The target is a CYTH domain-containing protein, or possibly one domain of it.

Target sequence: MPSNVEIKARVSDPVLLAQRVAELSQSEGTIIRQRDTFFNCSQGRLKLRDFMNGSGQLIFYKRPDSDGPKLSQYSISPTSDPPSLQVVLADALGVKGQVQKVRQLFLIGQTRVHLDTVEGLGHYMELEVVMRPEQSVEEGQQIAVNLMQQLGVSEENLVTGAYMDLILKGPAPAVPL

Starting binder sequence: GSEFSFKVPLFASEPDKNGKGKYAAVIFVKRDGEKVATVKTRSVATLEEMLEMILEKEIEAVKELN

Predicted structure:
Amino acid sequence: MPSNVEIKARVSDPVLLAQRVAELSQSEGTIIRQRDTFFNCSQGRLKLRDFMNGSGQLIFYKRPDSDGPKLSQYSISPTSDPPSLQVVLADALGVKGQVQKVRQLFLIGQTRVHLDTVEGLGHYMELEVVMRPEQSVEEGQQIAVNLMQQLGVSEENLVTGAYMDLILKGPAPAVPL
Amino acid sequence: GSEFSFKVPLFASEPDKNGKGKYAAVIFVKRDGEKVATVKTRSVATLEEMLEMILEKEIEAVKELN
């Protein structure tokens, strides 16, 4: 079963990190704009992710509970008309808030590198090692650690997430961003 | 002779109140449509410094690869 080894970190020097990633990937990366609109929802969190390109995703999930394994209860429905869907949902449910980010996506071997600028929150990065079926978790962790070192991503800046709990045998649930 | 071209992704912070920021670039050098070199600049505080450095590095690359 394919799985990903993922890490997320705060980024103190986004210019330097972007330069290193562009060099390592030999690419300028791909800009992805995301506007997430959160709606009032009694059963969990409901958001519309607008990619600002005519496509989007309606996403439902529940907040992680305190002591269990990480949450895997995402329900996703793609949409080809995010503005119209936003109007319908805003009218029906009301808008709780919006989060806008600009993501720059790079590919380094089997690893996706996301450089995120989150409006009002700052700069973050994610590594997503796309595992081949024959690779162990330890192999994926080693790929991630090696890339963190090449990119200068300090362990002190790591943000604990659901996938990080599996890799590190972490004690706490994911911290939401 | 050869035809050189450059792609230069540029990364920048917002400048502060004094016009100082952080600028860094990667220069992908092509000769006759083929990638032949990659140059990573150091970071600099102003856009003017970065543009001067890019030009300098492009000139150096053509000299070294001719």

All structures here are models, and every statement about binding is a prediction drawn from them, not a measurement.

What does F28L, in the binder's third strand, do to the complex?

It is predicted to destabilize the complex severely, and the starting design remains the incumbent. The binder's Phe28 rests against Gln26 and Ser27 in a target loop, whereas the leucine mutant cannot be placed reliably on the target. Leucine is also hydrophobic, so the loop may need the broad, flat face of a ring.

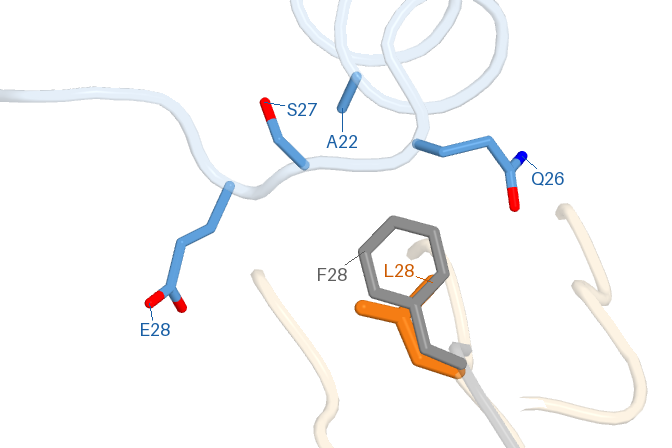
F28L overlaid on the earlier pose near target Ala22, Gln26, Ser27 and Glu28, with the old side chain gray, the new one orange and target residues blue. Only one of the repeated predictions is pictured each time, with dashes for its possible hydrogen bonds; the text counts only contacts that most of the models share.

How does K22R, in the same strand, compare with the incumbent?

Computed binding goes down, and the mutation is dropped. The binder's Lys22 lies against target Asp13 and Val15 and forms a salt bridge with Asp13. Arginine keeps both the charge and these interactions, so the contacts do not explain the decline.

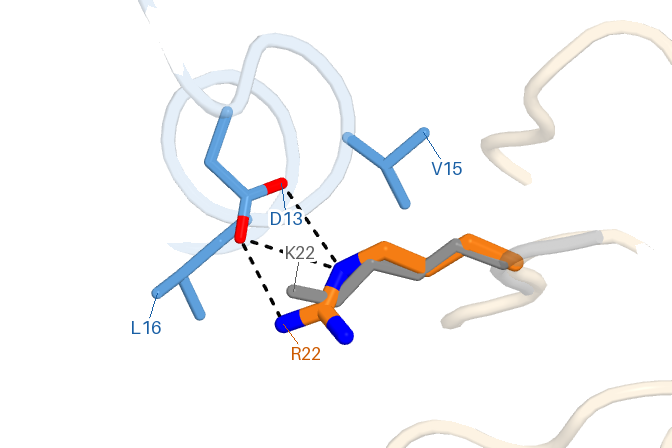
K22R with target Asp13, Val15 and Leu16.

What happens when F28T/T38N alters the third and fourth strands together?

The mutant is expected to be a much weaker binder and is set aside. In the incumbent, Phe28 covers target Gln26 and Ser27, while Thr38 hydrogen-bonds to that same glutamine. With both replaced, no dependable binding arrangement emerges. Asparagine can form hydrogen bonds, but its reach differs from threonine's, and the small Thr28 offers little surface. Either change could be responsible.

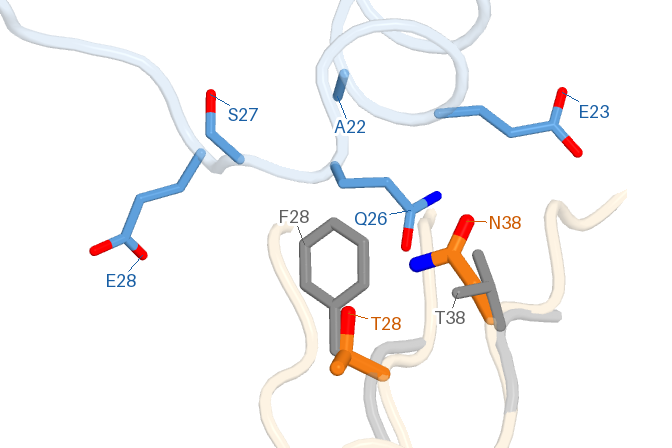
F28T/T38N overlaid on the earlier pose, with target Ala22, Glu23, Gln26, Ser27 and Glu28.

How does the binder fare with F11M/F28V?

Predicted affinity decreases sharply, so neither mutation is kept. Phe11, in the binder's second strand, sits on a mostly nonpolar patch of target helix formed by Val15, Ala18, Gln19 and Ala22. Flexible methionine replaces that rigid ring, valine replaces the ring over target Gln26 and Ser27, and the mutant's position becomes uncertain. Since losing Phe28 alone already proves costly, this result cannot show whether methionine is tolerated.

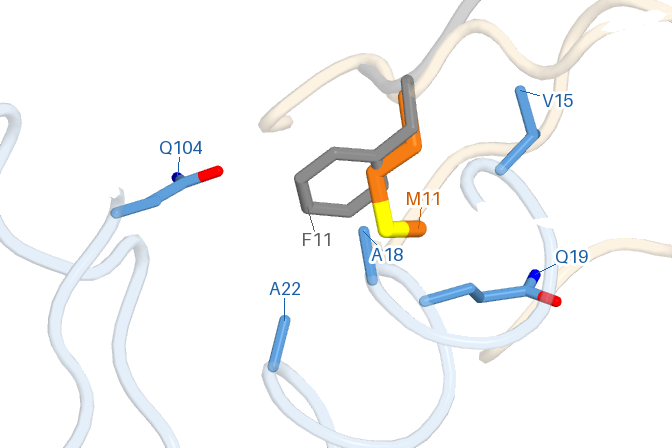
F11M overlaid on the earlier pose, with target Val15, Ala18, Gln19, Ala22 and Gln104.

What is the effect of A12D/Y23D, in the second and third strands?

Computed binding falls steeply, and the incumbent stays. The binder's Ala12 and Tyr23 only graze target Val15, yet the mutant has no reliable placement. Two carboxylates near a nonpolar valine and the target's acidic Asp13 could be unfavorable, or they could disturb the binder's own sheet. Their separate effects are unknown.

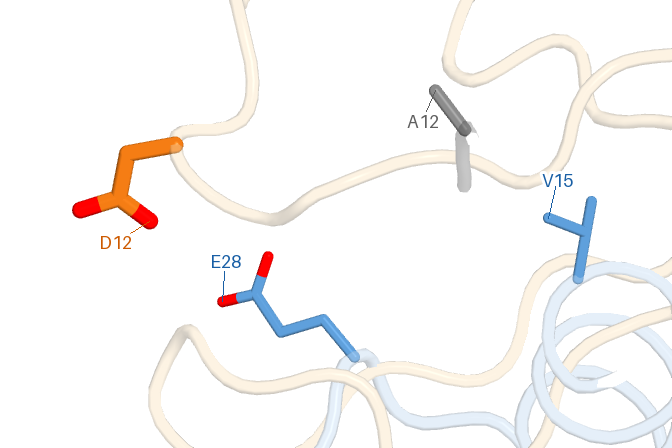
A12D overlaid on the earlier pose, with target Val15 and Glu28.

Does S13V, in a binder loop, raise or lower predicted affinity?

It lowers it greatly and is discarded. The binder's Ser13 makes only glancing contact with target Val15, and with valine the model finds no convincing complex. So faint a contact does not account for the loss. Perhaps the loop needs a small or polar residue to hold its shape.

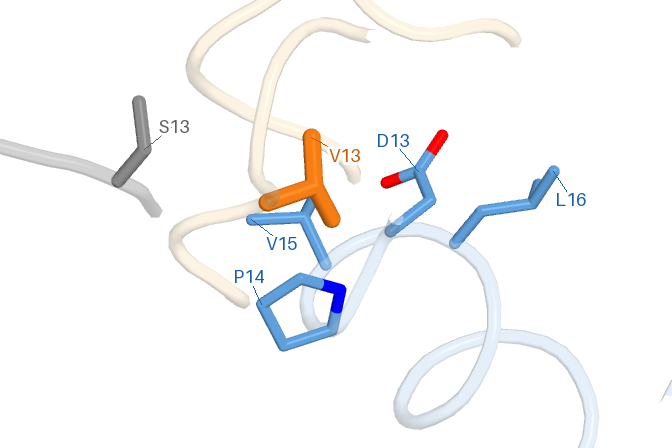
S13V overlaid on the earlier pose, with target Asp13, Pro14, Val15 and Leu16.

What follows from A24F, in the third strand?

This mutant is expected to bind far more weakly and does not replace the incumbent. The binder's Ala24 nestles against target Gln19, right beside the hydrogen bond between that glutamine and the backbone of binder Ala25. The phenylalanine mutant loses a well-defined position on the target. Strand and helix probably approach too closely here to admit a ring.

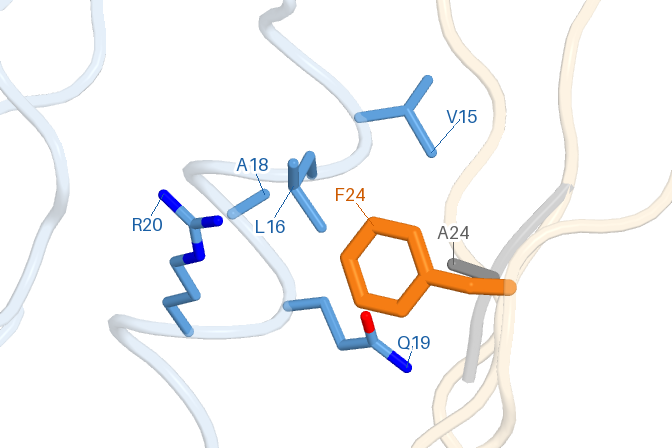
A24F overlaid on the earlier pose, with target Val15, Leu16, Ala18, Gln19 and Arg20.

What does A45V, in the fourth strand, do to the complex?

It is predicted to stabilize the complex, and this mutant becomes the incumbent. Neither alanine nor valine at binder position 45 touches the target consistently, so contacts offer no explanation. Valine favors strand conformations more than alanine does and may steady the binder's sheet.

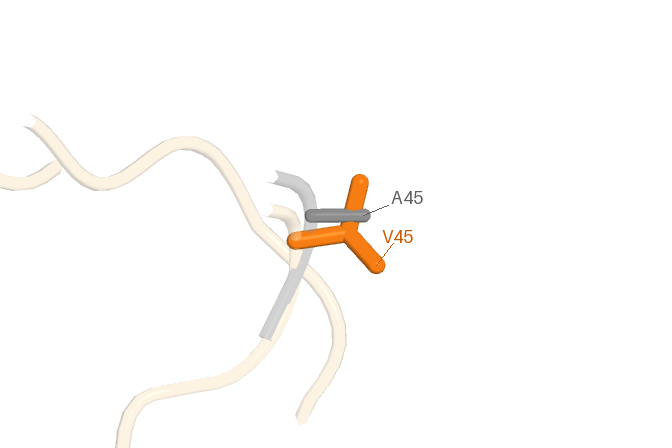
A45V, with no target residue close enough to be drawn.

With Val45 in place, how does V26E/F28Y perform?

Predicted affinity decreases markedly, and both mutations are left behind. The binder's Val26 leans on target Gln19 and Glu23, and Phe28 on target Gln26 and Ser27, but the mutant settles into no trustworthy arrangement. The new glutamate could be repelled by target Glu23. Tyrosine keeps the ring while adding a hydroxyl, and its own effect cannot be separated from the glutamate's.

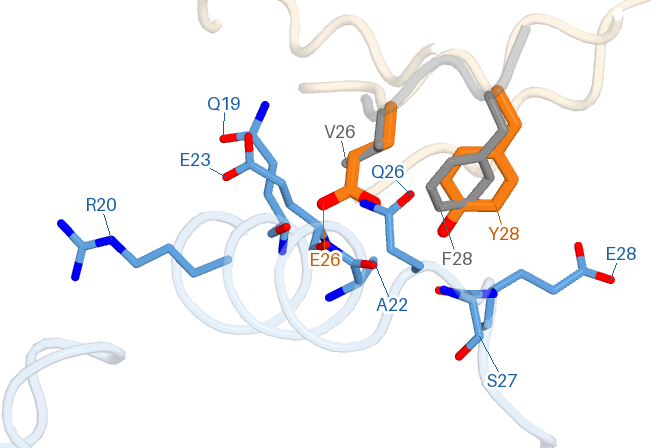
V26E/F28Y overlaid on the earlier pose, with target Gln19, Arg20, Ala22, Glu23, Gln26, Ser27 and Glu28.

How does K40Y, in the fourth strand, change computed binding?

Computed binding goes down a long way, leaving the incumbent unchanged. The binder's Lys40 runs alongside target Gln19 and Glu23 and forms a salt bridge with the glutamate. Tyrosine cannot supply that positive charge, and the mutant cannot be positioned with confidence. Loss of the charge pair is a likely cause.

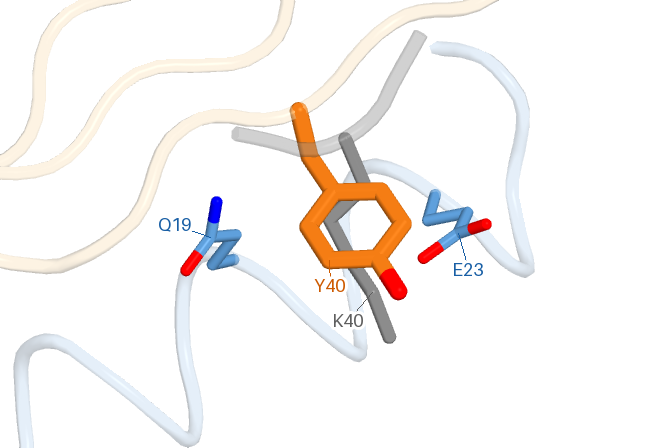
K40Y with target Gln19 and Glu23.

What comes of K35E, in the same strand?

The mutation is predicted to destabilize the complex greatly and is not adopted. The binder's Lys35 just brushes target Gln26, which says little about why the glutamate mutant has no secure placement. One possibility is that the charge reversal suits a target surface bearing Glu23 and Glu28 poorly.

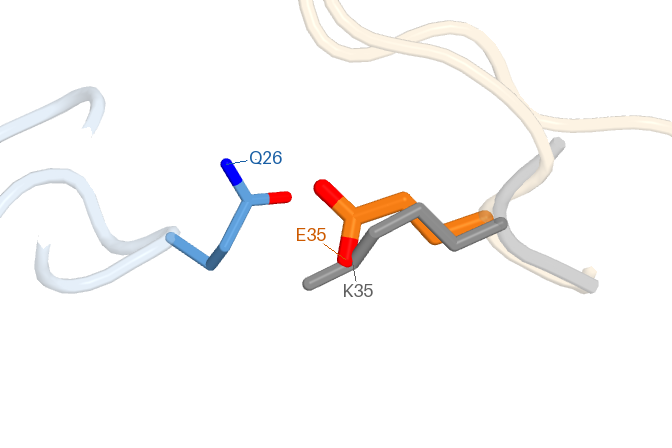
K35E overlaid on the earlier pose, with target Gln26.

Where does A12S/K22V stand against the incumbent?

Predicted affinity is essentially unchanged, and the incumbent is retained. The binder's Ser12 skims target Val15 just as alanine does. Val22 still touches Val15 but gives up lysine's contact and salt bridge with target Asp13. Meanwhile, the binder's Arg42 gains a contact with target Leu16, which may offset the loss. The salt bridge thus appears dispensable, at least in this combination.

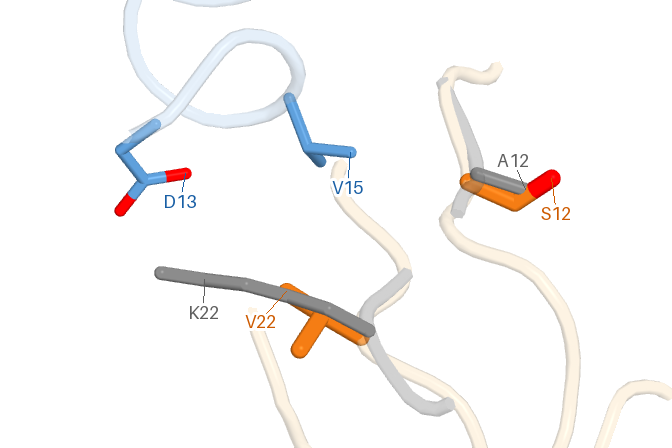
A12S/K22V with target Asp13 and Val15.

What happens with G1M/R42Y, at the binder's N-terminus and in its fourth strand?

The mutant is expected to be a stronger binder and takes over as the incumbent, with Val45 retained. Binder position 1 has no lasting target contact before or after, and Arg42 has none in the previous incumbent. Tyr42, however, hydrogen-bonds to target Asp13 and lies against Val15 and Leu16. The binder's Ala24 also gains contact with Val15, while Lys22 stops packing against Asp13 but keeps the salt bridge.

Tyrosine seems well matched to this spot, offering a ring to two nonpolar side chains and a hydroxyl to the neighboring aspartate. That makes it the likelier source of the gain, although no mutant separates it from Met1.

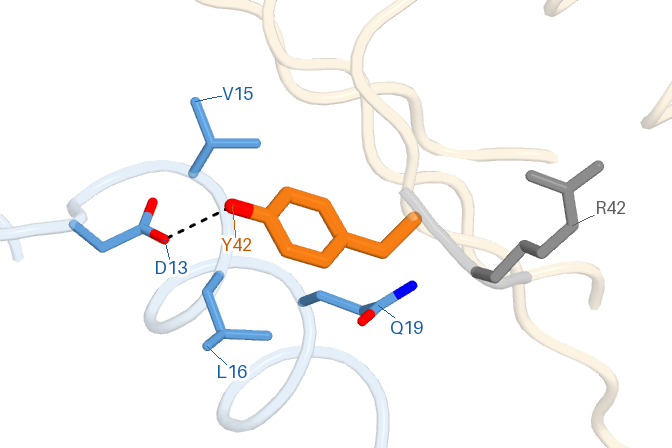
R42Y with target Asp13, Val15, Leu16 and Gln19.

How does F28W/Y42Q compare with this incumbent?

Computed binding goes down, so Phe28 and Tyr42 stay. The binder's Trp28 preserves the contacts with target Gln26 and Ser27, consistent with a ring suiting that loop. Gln42 holds none of tyrosine's interactions with target Asp13, Val15 and Leu16. The binder's Ala24 also loses Val15, while Lys22 packs against Asp13 again. The contacts point toward position 42 as the cause, but tryptophan could contribute.

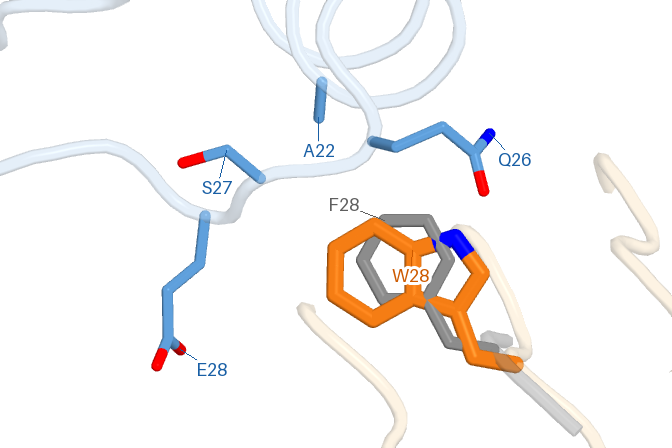
F28W with target Ala22, Gln26, Ser27 and Glu28.

What does K22L do in the presence of Tyr42?

Predicted affinity decreases drastically, and lysine is kept. The binder's Lys22 pairs with target Asp13 and touches Val15, whereas the leucine mutant yields no credible placement. Lost charge cannot be the whole explanation, because valine is tolerated alongside Ser12 and Arg42, and positively charged arginine lowers computed binding. Side-chain shape and the neighboring residues may both matter.

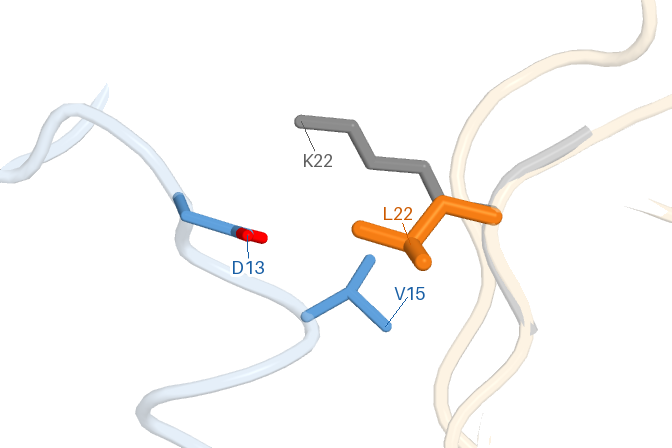
K22L overlaid on the earlier pose, with target Asp13 and Val15.

What is the result of K40A?

This mutant is expected to be a far weaker binder, and the incumbent holds. The binder's Ala40 still touches target Gln19 but loses both the packing and the salt bridge with Glu23. Since large tyrosine and small alanine both cause steep predicted losses, the position probably needs lysine's positive charge on a long side chain.

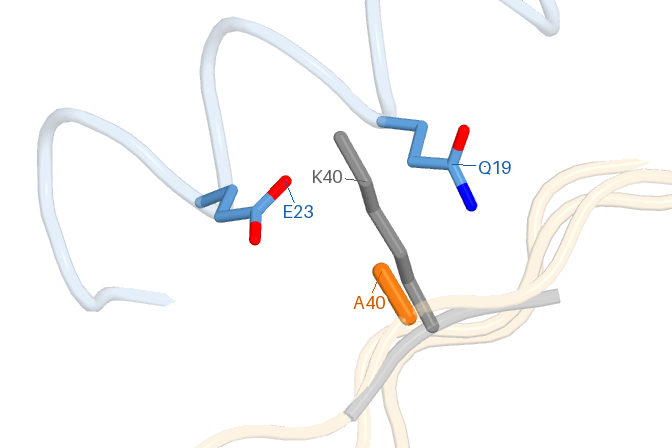
K40A with target Gln19 and Glu23.

The best design overall carries G1M/R42Y/A45V. It is expected to bind much more strongly than the starting design, and its interface is modeled with confidence.

Final binder sequence: MSEFSFKVPLFASEPDKNGKGKYAAVIFVKRDGEKVATVKTYSVVTLEEMLEMILEKEIEAVKELN

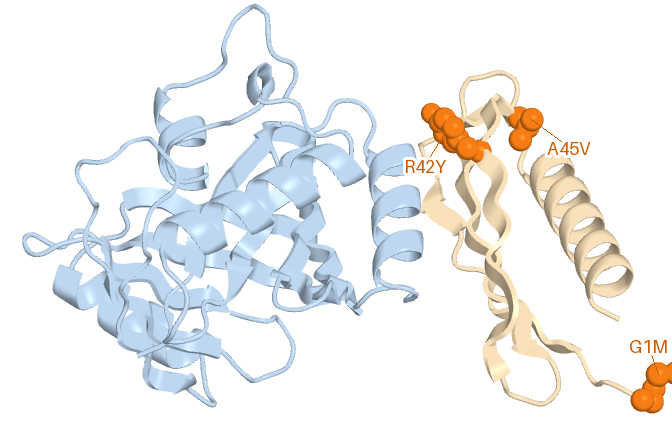
The whole final complex, with the target pale blue, the binder pale orange and the side chains that differ from the start as orange spheres.

For this target, the predictions favor a binder sheet laid against the helix bearing Val15 through Glu23. The backbone of binder Ala25 and Thr41 hydrogen-bonds to target Gln19, with a small residue at binder position 24 and nonpolar Val26 close by. Phe11 covers the helix's nonpolar patch, and Lys40 supplies the positive partner for target Glu23.

At one end of the helix, the predictions favor binder Tyr42 spanning target Asp13, Val15 and Leu16, with Lys22 the safest choice beside it. At the other end, they favor phenylalanine at binder position 28 over target Gln26 and Ser27, supported by Thr38's hydrogen bond to Gln26 and Pro9's contact with Glu28. Away from the interface, they favor strand-forming valine at binder position 45.

The predictions disfavor bulk at binder position 24, nonaromatic residues at 28, uncharged residues at 40, arginine or leucine at 22, and valine at 13. They also argue against adding acidic residues near this site: every mutant that does so has far lower computed binding, though only K35E tests such a change alone.